Mutating a minibinder against a Collinsella HPr domain-containing protein

The target was an HPr domain-containing protein from Collinsella.

Target sequence: MITISHVILSPQGLHARPIAQLCRCALDHASAIAVATRGNEADARDMVALMGLDARAGDELIITVEGPDEEPCAAAVRELCATAL

Starting binder: SYYRRRILAIVDSLESADDLERVERRLKRLLAEVEREAAQGNERARRMARVVRIILRALRQVKEYAKYVSPGEFKKLKSGFKDFVRELLAEDED

Predicted complex (target, then binder):
């Protein structure tokens, strides 16, 4: 299990673009991706749940990646966080 | 662009929760068409099939949440879903 901590820098927060990127990443890998902030958690394959987090600039995301391909999956998540969040 | 325009036309036709089954049916038919092209070795079709499968998964989640929301809340859910589809299609084009 790999845990990533990322503070959102994007002024738009967790909006449609990073949500689409997370969902694509989650569906392209065998690993499970969970995104948590402010005491709530969403499966990254669930677009509606990610929207419901209502994560904004300054919020800390705790992202857990666990599965057979967790290393390349976590690398993709880190890249996504660095470029879109 | 042909598949992108068809996908957008189907998704834009979603107005109320009553439309969800029809929109899903149309997207499933489009997916079958794209998958036949992908099976013939068309790499663009293979990538598009993956996008349509993501859209269908998201639509299923919209259908589930639609059971518990008011028409006003559905309007927001619908708008979020449409924006999600547009972002997926824009990213895949690049």

All structures and effects on binding described here were computed predictions, not measurements.

Step 1 combined V62F in the binder's third helix with F81V in its fourth. V62 had grazed target M47 and V48, while F81 rested against M47. The result was likely a poorer binder than the parent sequence, meaning the best design so far, and was dropped. No reliable bound arrangement emerged. Moving the aromatic ring between helices may have spoiled the fit around target M47, though neither mutation was tested alone.

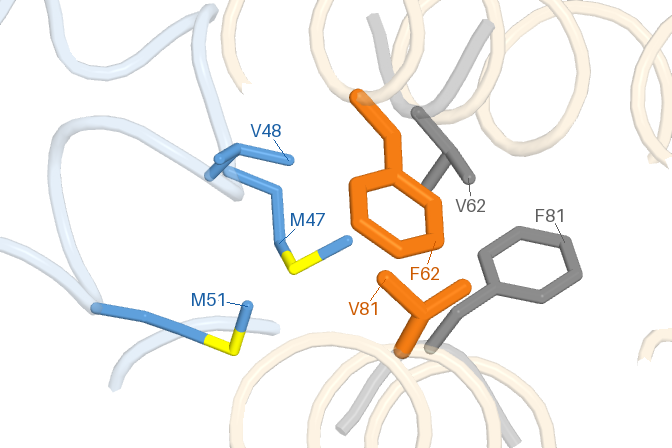
V62F and F81V near target M47, V48 and M51, with old side chains gray, new ones orange and target residues blue. These views use one predicted model apiece and draw its polar contacts as dashes; only those that persist from model to model count as bonds in the text.

Step 2 paired R50K with E87Y. Binder R50 had formed a salt bridge with target D28, and E87 had leaned on target A16 and R17. With these mutations, predicted engagement was roughly preserved, and the parent sequence stayed as it was. The binder sat differently, however: K50 had no consistent partner and Y87 met target P11 and A57. The tie therefore said little about whether either suited the original site.

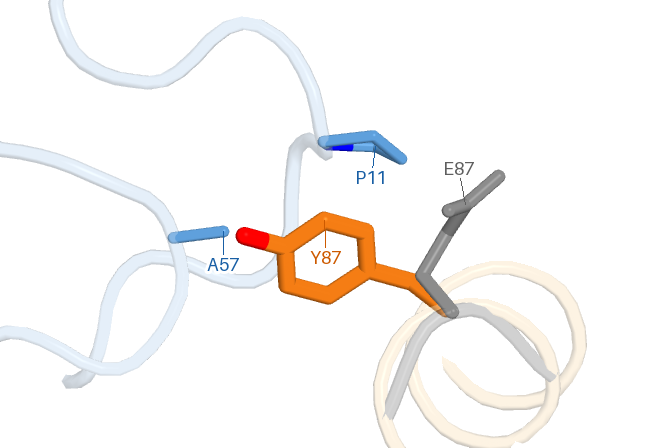
E87Y beside target P11 and A57, with the old binder laid onto the new pose.

Step 3 made E87D and L88Q, where the glutamate had touched target A16 and R17 and the leucine had covered A20. With both applied, binding was presumably reduced, and neither was kept. The binder could not be placed with confidence. A shorter acid may have lacked reach, or a polar amide may have been a poor neighbor for the target's alanine.

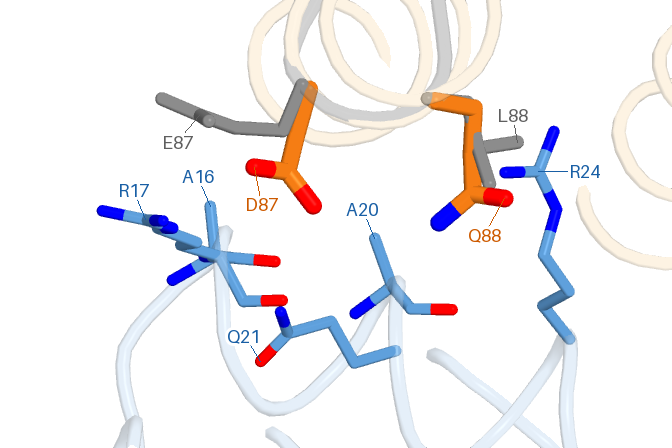
E87D and L88Q laid onto the earlier pose, near target A16, R17 and A20.

Step 4 tried F84V, replacing a ring that lay against target I19, A20, C23 and M47. Introducing it decreased predicted affinity, so it was set aside. There was no convincing complex to inspect, but valine, with its neighbors unchanged, probably left this hydrophobic patch underfilled.

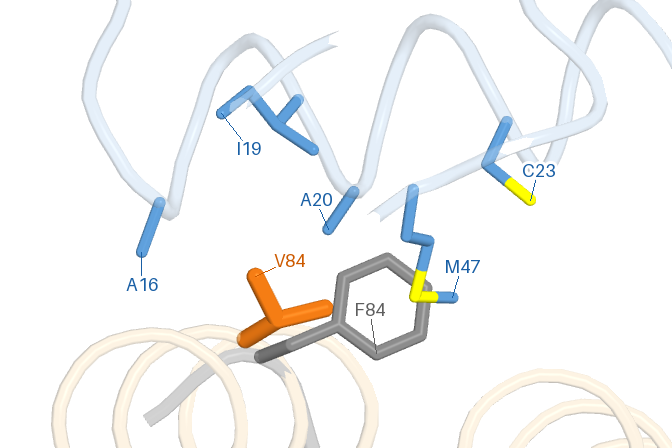
F84V among target I19, A20, C23 and M47.

Step 5 was I54V, at a binder residue resting on target L27. There was reason to expect weaker binding, and isoleucine stayed. The variant's placement was uncertain. Valine is just one carbon smaller, which suggested that this nonpolar contact depended on a close fit.

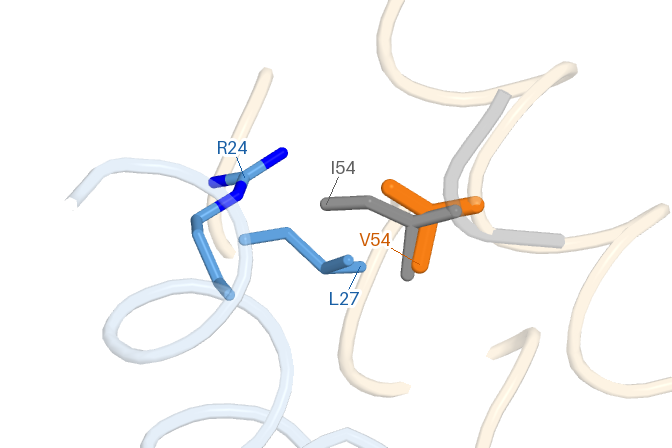
I54V beside target R24 and L27.

Step 6 introduced A58T where the alanine's methyl group met target M47. This likely made a poorer binder than the parent sequence and was discarded. No dependable pose was found. Threonine's branched, partly polar side chain may have needed more room than the methionine allowed.

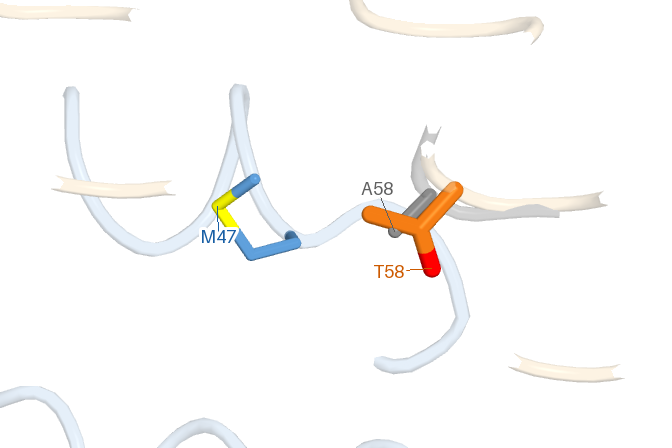
A58T next to target M47.

Step 7 combined R57H and Q61N. Binder R57 had lain against target L27, while Q61 touched target D46 and hydrogen-bonded to the backbone of R45 and M47. Once the binder took on both, its predicted engagement was enhanced, and this became the parent sequence. H57 still met target L27 and added a hydrogen bond to the R45 backbone, while N61 kept only the D46 contact. Binder Y65 also settled against target D46, and A58 eased away from target M47. The shorter side chains may have seated helix 3 better, but their contributions could not be separated.

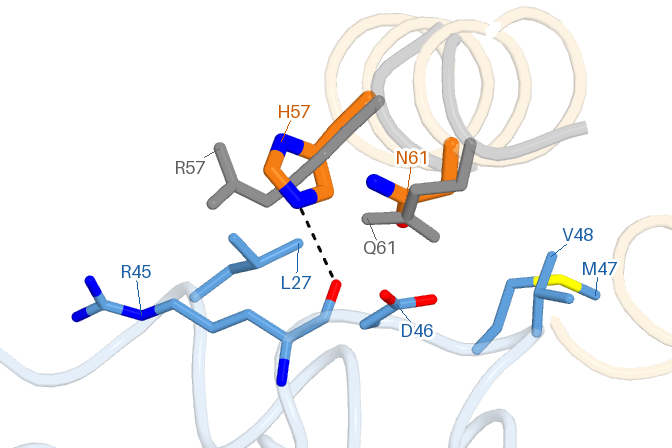
R57H and Q61N with target L27, R45, D46 and M47.

Step 8 reversed a charge with E87R. In the new parent sequence, E87 contacted target A16 and R17 and formed a salt bridge with the latter. With arginine there, binding was presumably much reduced, and the mutation was rejected. No clear binding mode remained, plausibly because an attraction to target R17 had become a repulsion.

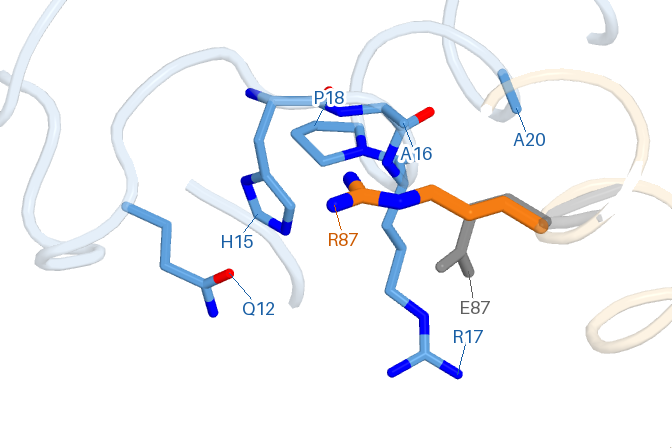
E87R laid onto the earlier pose, near target H15, A16 and R17.

Step 9 made E87K and L88F, changing that same salt-bridging glutamate and a leucine that now only brushed target A20 and R24. Introducing the pair sharply decreased predicted affinity, so it was not retained. The complex was poorly defined. Lysine beside target R17 could have been repelled, although the larger residue at binder position 88 might also have contributed.

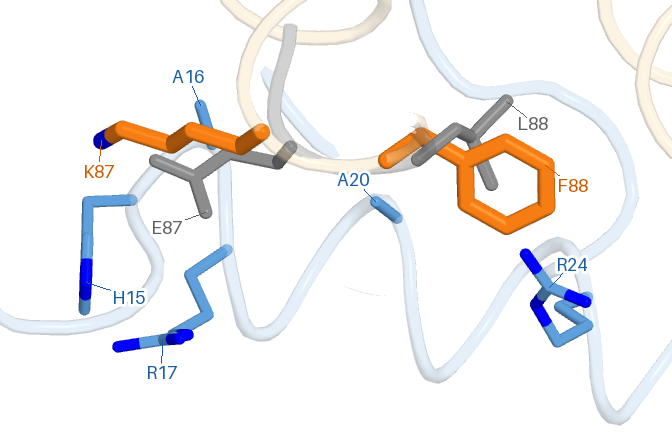
E87K and L88F laid onto the earlier pose, near target R17, A20 and R24.

Step 10 tested L88F alone, at the leucine lightly touching target A20 and R24. There was reason to expect far weaker binding, and the parent sequence stood. Even with E87 intact, the binder found no trustworthy position. A second ring one helical turn from binder F84 may have overcrowded that face of helix 4.

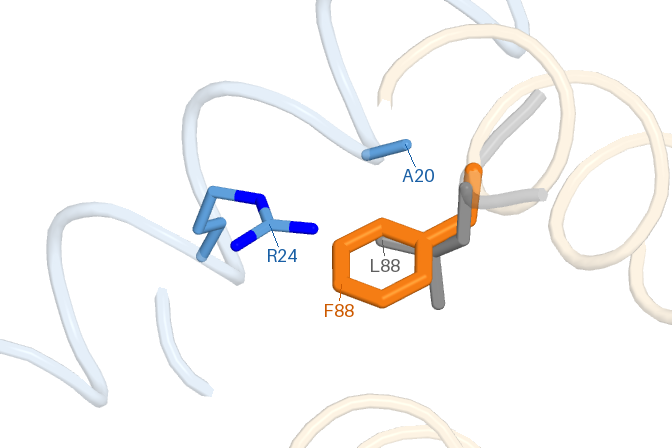
L88F beside target A20 and R24.

Step 11 paired H57A with E91K. Binder H57 had contacted target L27 and the R45 backbone, and E91 had formed a salt bridge with target R24. This was likely a much poorer binder than the parent sequence and went no further. Its docking was unresolved. Losing the histidine's contacts, putting a positive charge near the target's arginine, or both could have been responsible.

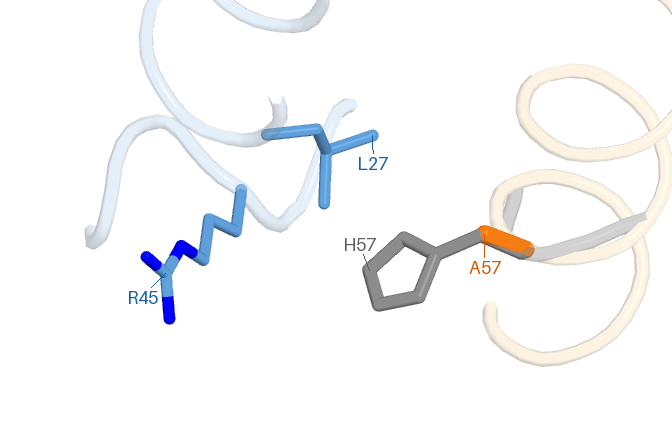
H57A laid onto the earlier pose, near target L27 and R45.

Step 12 put E87P at the glutamate facing target A16 and R17. With this mutation, the binder's predicted engagement was severely impaired, so glutamate remained. No credible complex resulted. Proline removes the charge and cannot donate a backbone hydrogen bond, so it may have distorted helix 4 as well as costing the salt bridge.

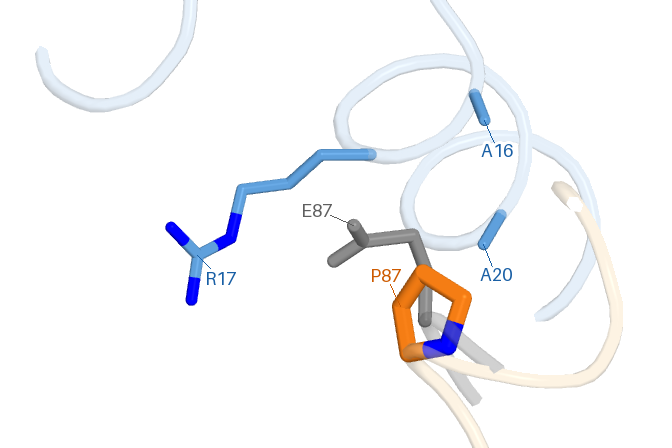
E87P laid onto the earlier pose, near target A16, R17 and A20.

Step 13 was A58G, removing a methyl group that by then only skimmed target M47. With it applied, binding was presumably enhanced, and it joined the parent sequence. G58 itself hardly touched the methionine, but binder N61 gained both packing against target M47 and a hydrogen bond to its backbone. Binder D92 lost its salt bridge with target R24. Glycine usually costs helix stability, yet here it may have allowed a closer approach, consistent with the setback from the larger threonine.

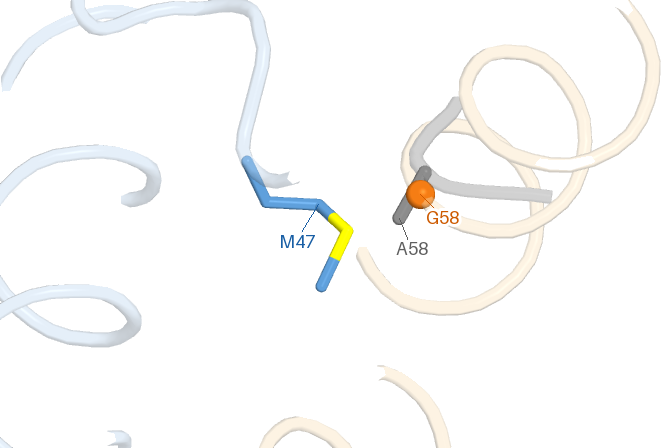
A58G next to target M47.

Step 14 combined I54L and F81I. Binder I54 had rested on target R24 and L27, while F81 made only slight contact with target M47. Introducing them greatly decreased predicted affinity, and both were dropped. With no reliable structure, the contacts could not explain the loss. Both mutations kept the side chains hydrophobic, so shape probably mattered, either at the interface or within the binder's own core.

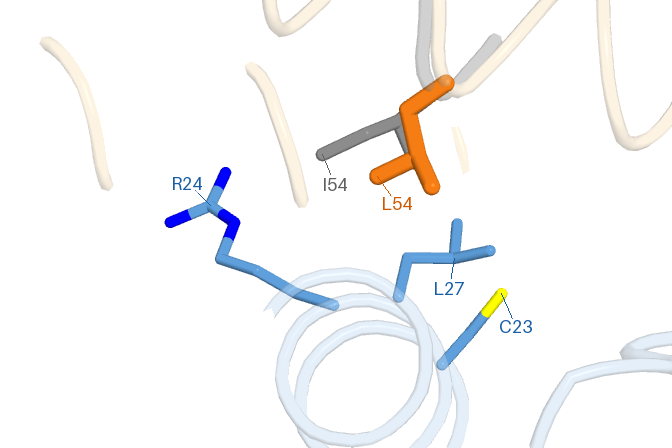
I54L laid onto the earlier pose, near target C23, R24 and L27.

Step 15 made V62T and F84Y. The valine had grazed target M47 and V48, and the phenylalanine had covered target A20, C23 and M47. There was reason to expect much weaker binding, so the parent sequence was unchanged. The bound geometry was uncertain. Each mutation brought a hydroxyl toward a nonpolar surface, where burial without a hydrogen-bond partner may have been costly.

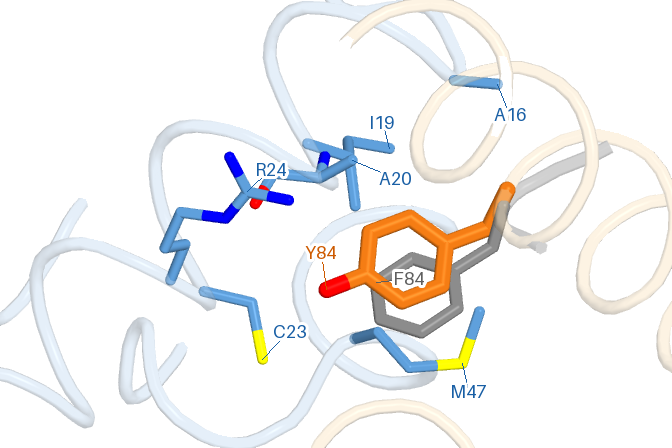
F84Y laid onto the earlier pose, near target I19, A20, C23 and M47.

Step 16 tried Y65R. The tyrosine had hydrogen-bonded to target D46 and lain against both D46 and V48. The variant was likely a far better binder than the parent sequence and replaced it. R65 kept only the contact with target V48. Elsewhere, binder E91 gained a hydrogen bond to target Q21, and N61 stopped packing against target M47. A positive charge near the target's acidic D46 might have helped, but no salt bridge appeared there, and the contacts did not account for so large a gain.

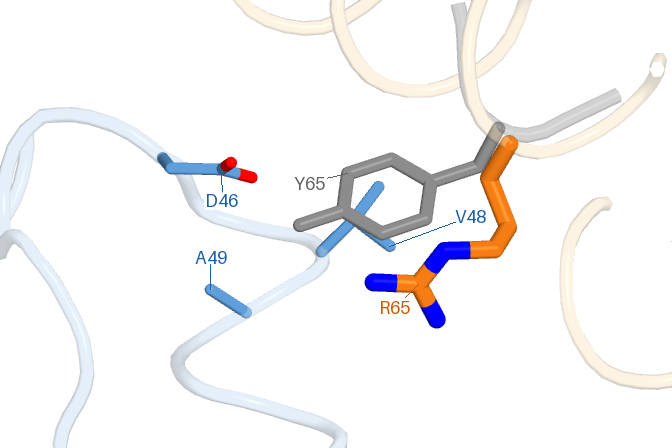
Y65R with target D46, V48 and A49.

Step 17 paired D83I with F84W. Binder D83 had scarcely reached target A16, whereas F84 lay across target I19, A20, C23 and M47. With both mutations, predicted engagement was badly impaired, and neither was carried forward. I83 packed against target A16 and W84 met the same residues as the phenylalanine had, but binder N61 lost its hydrogen bond to the target M47 backbone. The added bulk may have propped helix 3 away from the surface, though either mutation could have been at fault.

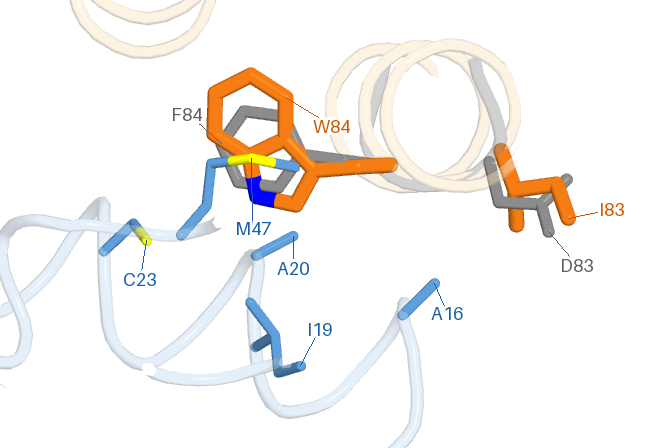
D83I and F84W among target A16, I19, A20, C23 and M47.

Step 18 brought F84V and L88F together. Binder F84 had covered target I19, A20, C23 and M47, while L88 touched target A20 and made a backbone hydrogen bond with target R24. With the pair applied, binding was presumably enhanced, and both were kept. V84 now met target A16, I19, M47 and M51. F88 lay against target C23, R24 and M47 and retained the backbone hydrogen bond.

Helix 3 adjusted too. Binder R47 took over from R50 both the salt bridge with target D28 and a like-charge approach to target R24. Binder H57 gained a hydrogen bond to target D46, and I54 lost contact with target R24. Each mutation had lowered predicted binding alone, so the likeliest reading was compensation: valine made room for the new ring, which covered surface that valine could not reach. The single mutations were made in earlier parent sequences, however, so the intervening changes may also have mattered.

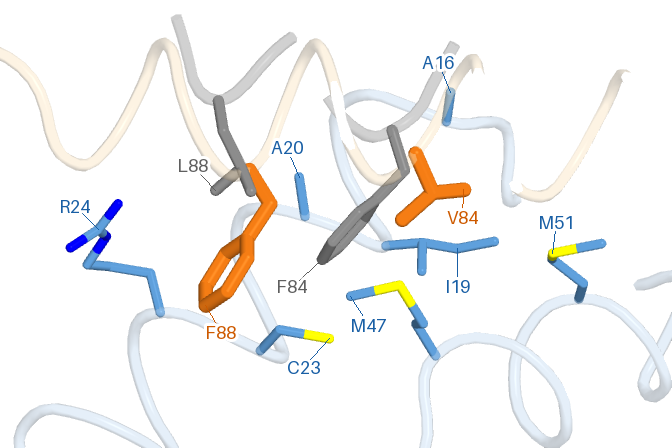
F84V and L88F among target A16, I19, C23, R24, M47 and M51.

The best design overall came from step 18. It carried R57H, A58G, Q61N, Y65R, F84V and L88F, had a confidently modelled interface, and was predicted to bind far better than the starting binder.

Final sequence: SYYRRRILAIVDSLESADDLERVERRLKRLLAEVEREAAQGNERARRMARVVRIILHGLRNVKERAKYVSPGEFKKLKSGFKDVVREFLAEDED

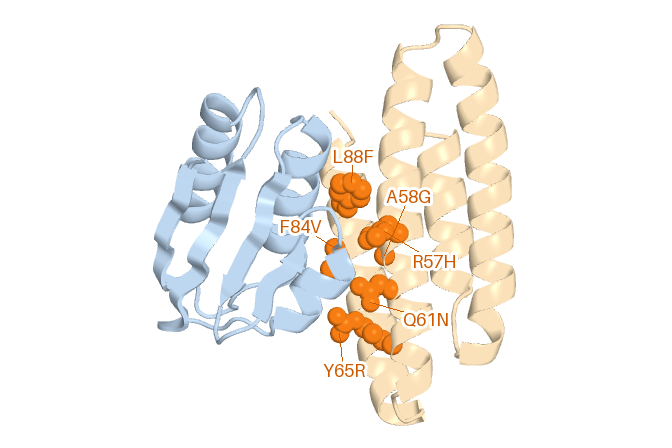
The whole final complex, with the target pale blue, the binder pale orange and side chains that differ from the start as orange spheres.

Overall, the predictions favored closely fitted hydrophobic cover for target I19, C23, M47, V48 and M51, supplied by binder V62, F81, V84 and F88. Binder positions 84 and 88 worked best as one phenylalanine and one aliphatic residue, preferably with the ring at 88. Along helix 3, they favored isoleucine at 54 against target L27, glycine at 58, compact hydrogen-bonding residues at 57 and 61 facing target D46, and arginine at 65 against target V48.

Around that center, the predictions favored complementary charge: binder E87 near target R17, E91 and D92 near target R24, and a binder arginine for target D28. They argued against a positive charge or proline at binder position 87, added bulk at 58, a smaller side chain at 54, and rings at both 84 and 88 or at neither. Tyrosine or tryptophan at 84, aliphatic replacements for F81 and lysine at 91 also looked unfavorable, although each was seen only alongside another mutation.